# Fitting a helical minibinder to an MSMEG_0570 family protein

How does a binder grip a surface with few charges and many small side chains? That was the problem posed by this site on the MSMEG_0570 family nitrogen starvation response protein from Gammaproteobacteria. A glycine-rich loop carrying a methionine leads into a helix of mixed polar and aliphatic residues.

Target sequence: MPEVRFRVRWPDHQQTLCYSPSSTIKDALRLNHPYGVSEFVQRCTAALEHASARVAQKYGMGCGQALAQITVIQSRARPFMDDPDARITVEHFED

Starting minibinder, 74 residues: SEEEEEYMREELRFAKEMIVENFGISEEDAEEFYEEAVEFYRERAEQVEEGELSDLFNKAVKYMASLFERKLRQ

This is the structural model for those sequences.
């Protein structure tokens, strides 16, 4: 499956558009499900690392955008990591 | 190889652009961090086997990300 973008709603109501080079991230993230912050970061990190590894298998090197997306997600999540009631939701997948 | 170097540079540039789009980092700082990551890769690529270059690339992206994160905390 080709790349996919997904819209994430953060606990402060901001929405960001995130990227994966593989639609397999749809298997890791449920639409409209309120994830705890740590779980969301863990699921995204694992899925994006997996997606980059698939690119590396095909092209010899991974995907810079996938690895950068992990950093962006981690950085945006940081203010909320110590709030056990904070929730993050994927609102839309865009092919 | 020349094709390998071009792929590495292009992918690092895409990574830089994604971080810049999501955070308020100046273009000047972002370009500096990109160039540092390119040099990180190039200095080490001569010291590893070809099968290790993918892992080195991943480290270069993470190195660049760390420079951005350090700047964002200031």
């Amino acid at each position: 499956m080709p790349e996919v973008r997904f819209r994430v709603r953060w606990p402060d109501h901001q929405q960001t558009l995130c990227y994966s080079p593989s639609s397999t991230i749809k298997d890791a993230l449920r639409l409209n499900h309120p994830y705890g912050v740590s779980e969301f970061v863990q699921r995204c990190t694992a899925a994006l690392e997996h997606a980059s590894a698939r690119v590396a298998q095909k092209y010899g090197m991974g995907c810079g955008q996938a690895l950068a997306q992990i950093t962006v997600i981690q950085s945006r999540a940081r203010p909320f990591m110590d709030d056990p009631d904070a929730r993050i939701t994927v609102e839309h997948f865009e092919d | 190889s020349e094709e390998e170097e071009e792929y590495m540079r292009e992918e690092l540039r895409f990574a830089k652009e994604m971080i810049v789009e999501n955070f308020g980092i100046s273009e000047e700082d972002a370009e500096e961090f990109y160039e540092e990551a390119v040099e990180f890769y190039r200095e080490r690529a001569e010291q590893v086997e070809e099968g290790e270059l993918s892992d080195l690339f991943n480290k270069a992206v993470k190195y660049m990300a760390s420079l951005f994160e350090r700047k964002l905390r200031q």

All structures and outcomes here were computed by structure prediction, not measured. Each variant was built on the best design so far, the incumbent, and compared with it.

## Along the target helix

The predicted consequence of Glu11Gln was stronger binding. On binder helix 1, both glutamate and glutamine hydrogen-bonded to the backbone of target Gly64, and the variant added packing between binder Met8 and target Met61. A neutral amide is cheaper to bury than a carboxylate, which may explain the gain. Gln11 was carried forward.

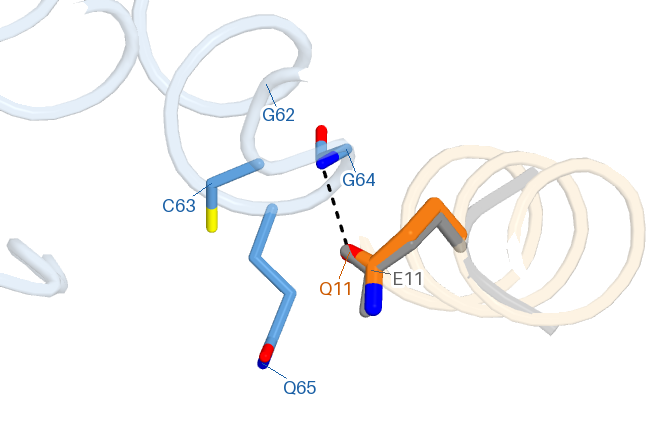
Glu11Gln beside target Gly62 through Gln65, with the old side chain gray, the new one orange and target residues blue. Here and below, any dashes link polar atoms that lie close in one sampled model; the description keeps to bonds found in a majority of the models.

The modeled outcome of Ala65Gly was a more stable complex. On binder helix 3, the alanine had rested against target Thr71, which glycine hardly reached. The contacts did not explain the improvement, and glycine usually costs helix stability. Gly65 joined the incumbent.

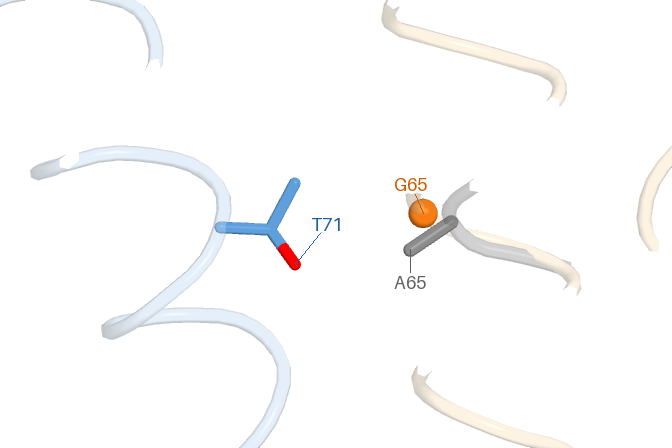
Ala65Gly next to target Thr71.

For the Lys62Arg variant, predicted binding stayed about the same. Either side chain formed a salt bridge from helix 3 to target Glu49, so the two positive groups seemed interchangeable. The incumbent kept Lys62.

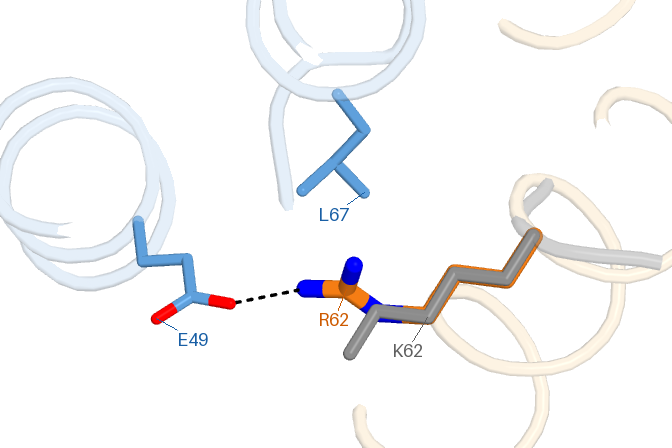
Lys62Arg with target Glu49 and Leu67.

The modeled complex suggested that Phe14Leu/Ile19Tyr tightened binding. On helix 1, Leu14 lay against target Gln65 as phenylalanine had. Isoleucine had contacted target Ala68, whereas the binder's new Tyr19 also covered target Thr71 and Val72. Binder Val61 gained contact with target Ala68, and binder Glu69 stopped packing against target Thr71. The ring's wider coverage was a plausible cause, but neither substitution was made alone. Both were carried forward.

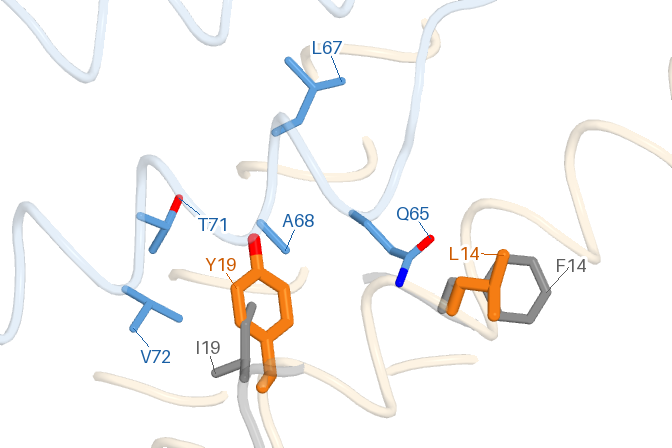
Phe14Leu/Ile19Tyr with target Gln65, Leu67, Ala68, Thr71 and Val72.

If Ala15Tyr were made, the prediction indicated, binding would be severely compromised. This helix 1 alanine sat directly against target Gly64. Tyrosine also reached target Leu67 and Ala68, and a backbone hydrogen bond appeared between binder Asn22 and target Arg76. However, binder Tyr19, Phe57 and Asn58 lost their packing against target Ala68, Gly64 and Leu67, respectively. The ring probably crowded its neighbors out of a close fit, and Ala15 stayed.

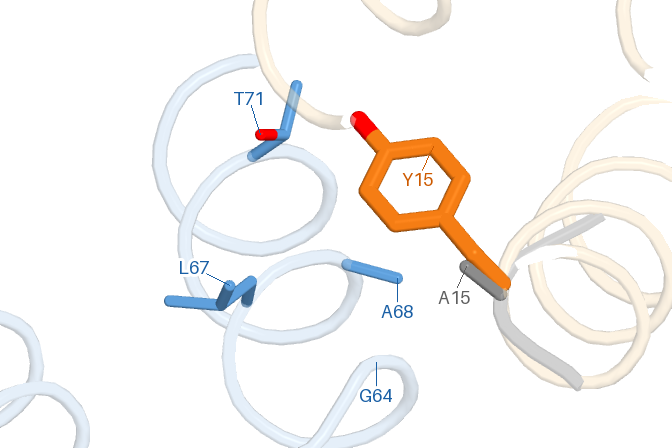
Ala15Tyr with target Gly64, Leu67, Ala68 and Thr71.

The computed consequence of Asn22Ile was weaker binding. Near the end of helix 1, both residues lay against target Val72, but with isoleucine present, binder Phe23 lost contact with that valine. A β-branched side chain may have fitted this corner poorly, despite having a hydrophobic partner. Asn22 was retained.

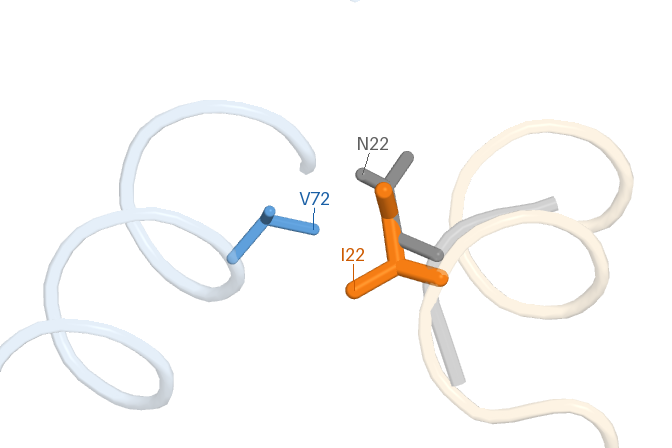
Asn22Ile beside target Val72.

## The ends of the site and the middle of helix 1

Glu4Met left the modeled complex about as stable as before. At the start of helix 1, glutamate had only grazed target Met61, while methionine packed against it. Other binder residues already surrounded that side chain, so further cover may have been redundant. The incumbent kept Glu4.

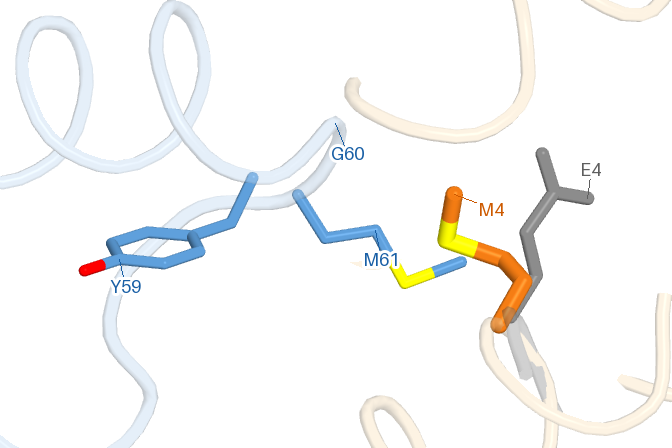
Glu4Met with target Tyr59, Gly60 and Met61.

For the Glu69Gln variant, binding was expected to remain essentially unchanged. In the incumbent, this helix 3 glutamate made a hydrogen bond to target Ser75 and a salt bridge to target Arg78. Glutamine gave up both and merely brushed target Thr71 and Ser75. Polar pairs at a rim compete with water, which could explain their small net value. Glu69 stayed.

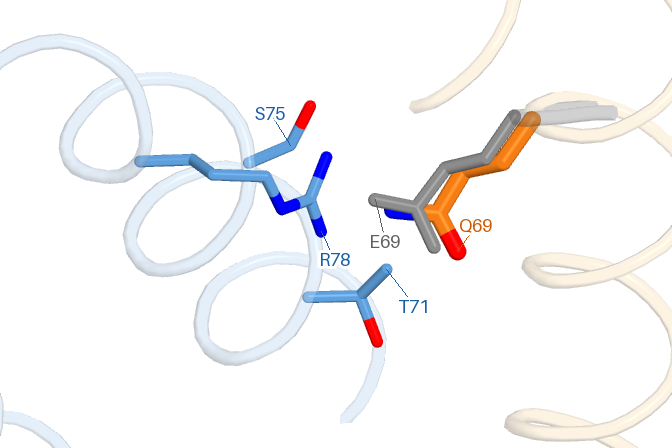
Glu69Gln with target Thr71, Ser75 and Arg78.

The modeled complex suggested that Met18Gln/Tyr19Met loosened binding relative to the incumbent. Binder Met18 had packed against the target's Tyr19, Gln65, Ala68 and Gln69. Glutamine lost the target tyrosine and exchanged packing against Gln69 for a hydrogen bond. At binder position 19, methionine still reached target Ala68 and Thr71 but missed Val72. Binder Val61 also left target Ala68, and binder Glu69 lost its hydrogen bond to target Ser75. Thinner nonpolar coverage was a likely cause, though the blame could not be divided between the substitutions. Neither was kept.

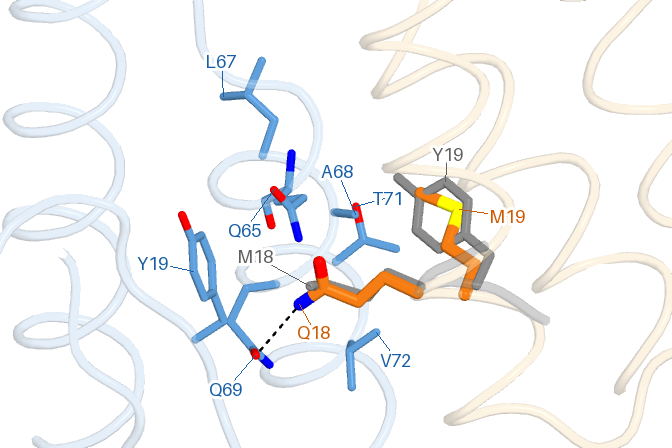
Met18Gln/Tyr19Met with the target's Tyr19, Gln65, Ala68, Gln69, Thr71 and Val72.

## Around the binding face

If Lys59Ala were made, predicted binding would be largely untouched. Neither residue at this helix 3 position made a lasting contact with the target, so removing the charge presumably took nothing from the interface. Lys59 remained.

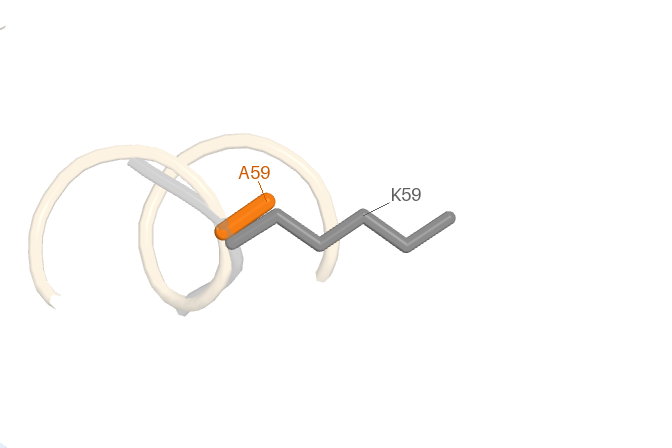
Lys59Ala, with no target residue close enough to be drawn.

The expected consequence of Glu6Arg was preserved binding. This position, early in helix 1, had no consistent target partner before or after, which probably explained why even a charge reversal mattered so little. The incumbent kept Glu6.

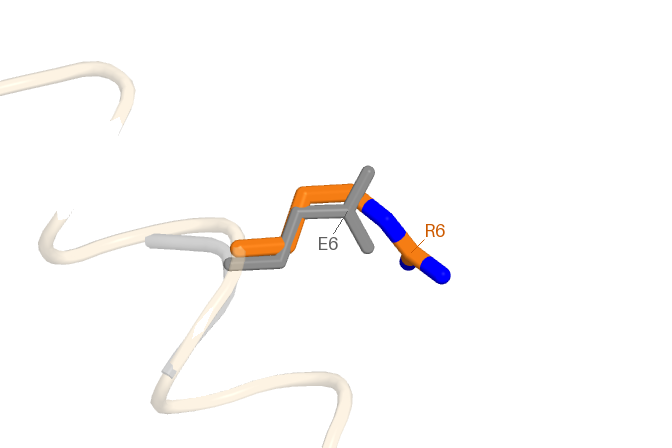
Glu6Arg, with no target residue within drawing range.

## The target loop and the helix beyond it

The predicted outcome of Phe57Ile was a greatly destabilized complex. From helix 3, the phenylalanine had spanned target Met61, Gly62, Gly64 and Leu67, whereas isoleucine held no steady contact at all. The damage spread to helix 1: binder Tyr7 lost its packing against target Tyr59 and its hydrogen bond to the target Met61 backbone, and binder Met8 came away from that methionine. A flat ring can lie closely over glycine backbone, and this one probably helped seat the whole loop. Phe57 was retained.

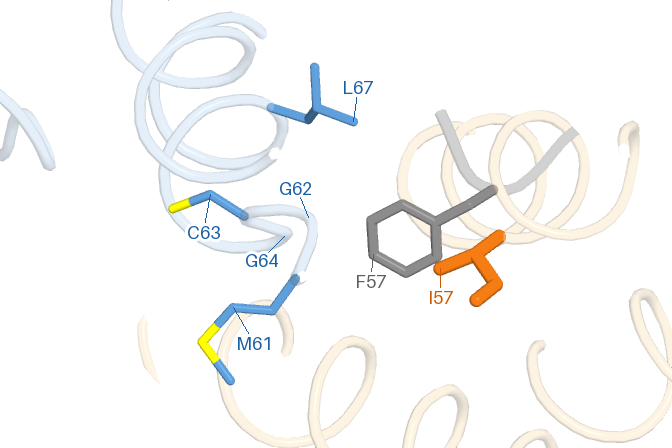
Phe57Ile with target Met61 through Gly64 and Leu67.

For the Phe23Met variant, computed binding held roughly level. The ring at the end of helix 1 had contacted target Val72 and Ser75, while methionine only skimmed the serine. That packing therefore seemed dispensable, making the loss of the Val72 contact an unlikely full explanation for the earlier Asn22Ile result. Phe23 stayed.

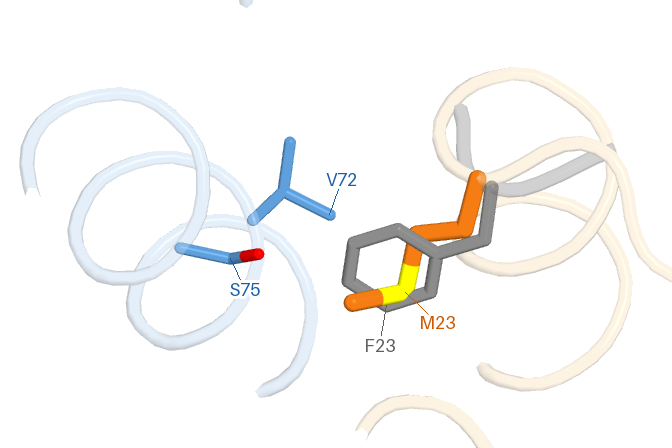
Phe23Met with target Val72 and Ser75.

The modeled complex suggested that Gln11Ser/Phe57Leu loosened binding sharply. Serine lost the hydrogen bond to the target Gly64 backbone and scarcely reached the loop, while leucine kept only target Met61 among the ring's partners. Binder Ala15 also lifted off target Gly64, and a new hydrogen bond from binder Ser54 to the target Gly62 backbone did not compensate. Both smaller side chains may have left the loop undersupported, but their shares could not be separated. The pair was discarded.

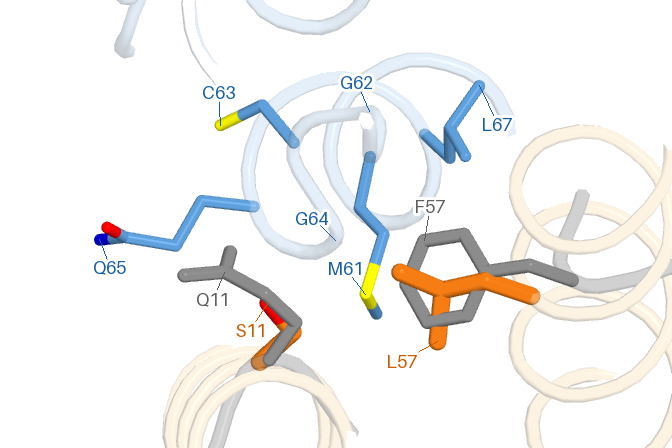
Gln11Ser/Phe57Leu with target Met61 through Gln65 and Leu67.

If Tyr19Phe were made in the binder, binding would be expected to stay about the same. Phenylalanine covered target Ala68, Thr71 and Val72 just as tyrosine had, although binder Val61 lost contact with that alanine. The ring apparently did the useful work, with little help from the hydroxyl. The incumbent kept its tyrosine.

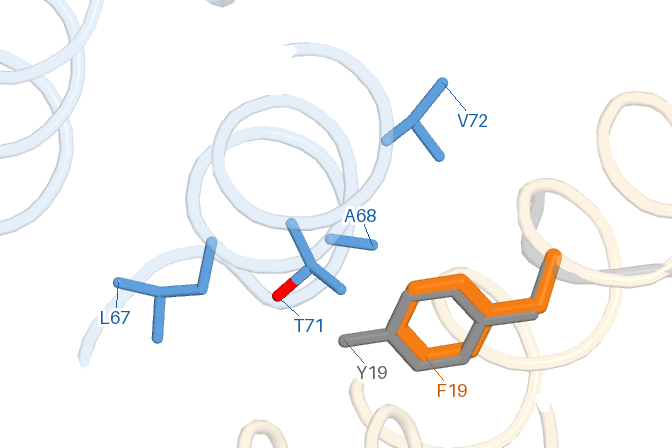
Binder Tyr19Phe with target Leu67, Ala68, Thr71 and Val72.

The predicted consequence of Gln11Ile was much weaker binding. Isoleucine touched target Gly64, but its side chain could not hydrogen-bond to the backbone. Binder Tyr7 again lost its packing against target Tyr59 and its bond to the target Met61 backbone, and binder Met8 lost its contact with that methionine. Together with the glutamate and serine results, this suggested a need for a polar group with enough reach, preferably uncharged. Gln11 stayed.

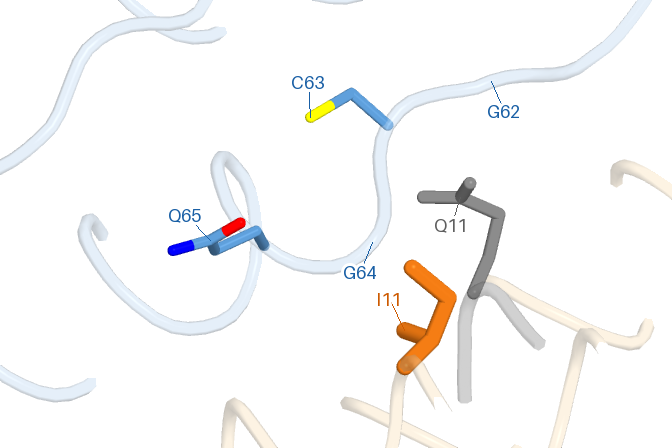
Gln11Ile with target Gly62 through Gln65.

The modeled outcome of Tyr7Arg was a complex of similar stability. Arginine preserved the packing from helix 1 against target Tyr59 and Met61 but dropped the hydrogen bonds to the backbone of target Met61 and Gly62. Binder Tyr41, on helix 2, also lost contact with target Met61. Arginine's long side chain may have stood in for the ring, and those hydrogen bonds seemed inessential on their own. Tyr7 was retained.

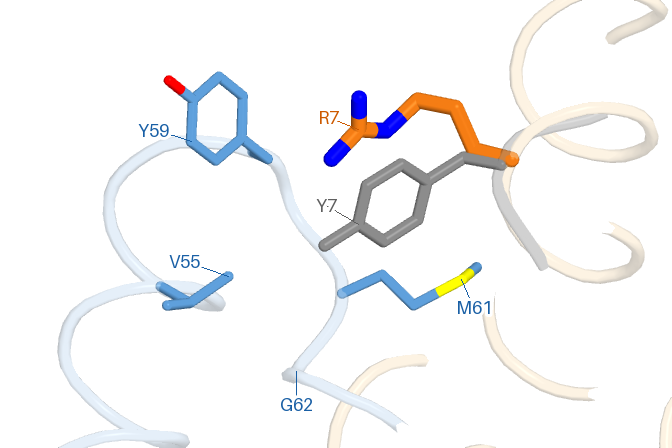
Tyr7Arg with target Val55, Tyr59, Met61 and Gly62.

For the Glu69Asn variant, predicted binding was little changed. The shorter amide kept the hydrogen bond to target Ser75 but gave up the salt bridge to target Arg78. As with glutamine, the charge appeared to contribute little, and Glu69 remained.

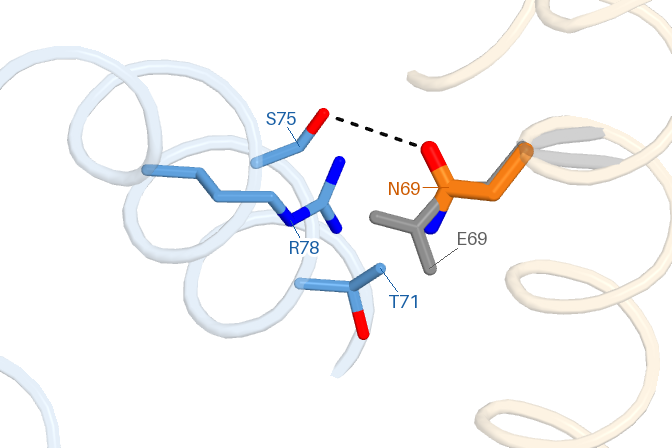
Glu69Asn with target Thr71, Ser75 and Arg78.

Modeling suggested that Ala15Lys loosened binding drastically. Alanine had fitted against target Gly64, but the lysine variant could not be placed reliably on the target, so its contacts were unknown. As with tyrosine, lack of room was the likely problem, perhaps compounded by burying a charge. Ala15 was kept.

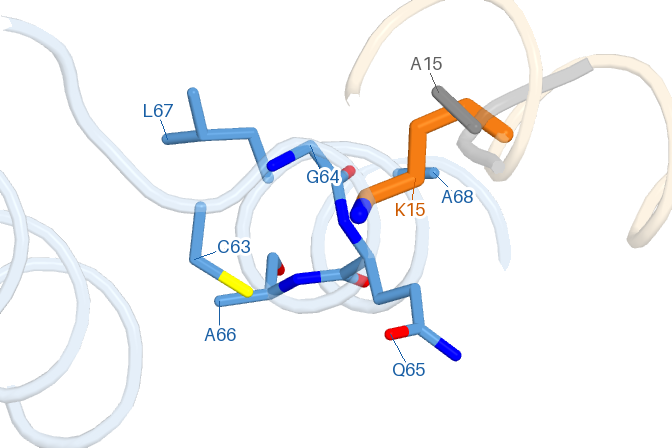
Ala15Lys laid onto the incumbent's pose, with target Cys63 through Ala68.

## The interface as a whole

The best design overall carried Glu11Gln/Phe14Leu/Ile19Tyr/Ala65Gly. It was predicted to bind far better than the starting design, and its interface was modeled with confidence.

Final sequence: SEEEEEYMREQLRLAKEMYVENFGISEEDAEEFYEEAVEFYRERAEQVEEGELSDLFNKAVKYMGSLFERKLRQ

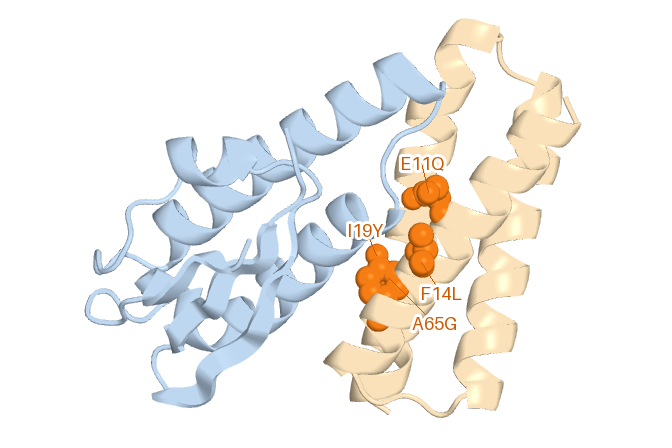
The final complex, with the target pale blue, the binder pale orange and the side chains that differ from the start as orange spheres.

Above all, the predictions favored a close fit around target Gly64. That meant a long, neutral hydrogen-bonding side chain at binder position 11, a residue as small as alanine at 15, and an aromatic ring across the loop at 57. Along the target helix, they favored binder Met18 with either tyrosine or phenylalanine at 19, and asparagine over isoleucine at 22. Binder Leu14 and Met18 were judged only in paired substitutions, and the benefit of Gly65 remained unexplained.

Binder positions 4, 6, 7, 23, 59, 62 and 69 tolerated the substitutions tried without a predicted gain. The changes to avoid, according to the predictions, were bulk at 15, aliphatic replacements for Gln11 or Phe57, and reduced nonpolar coverage from 18 and 19 together.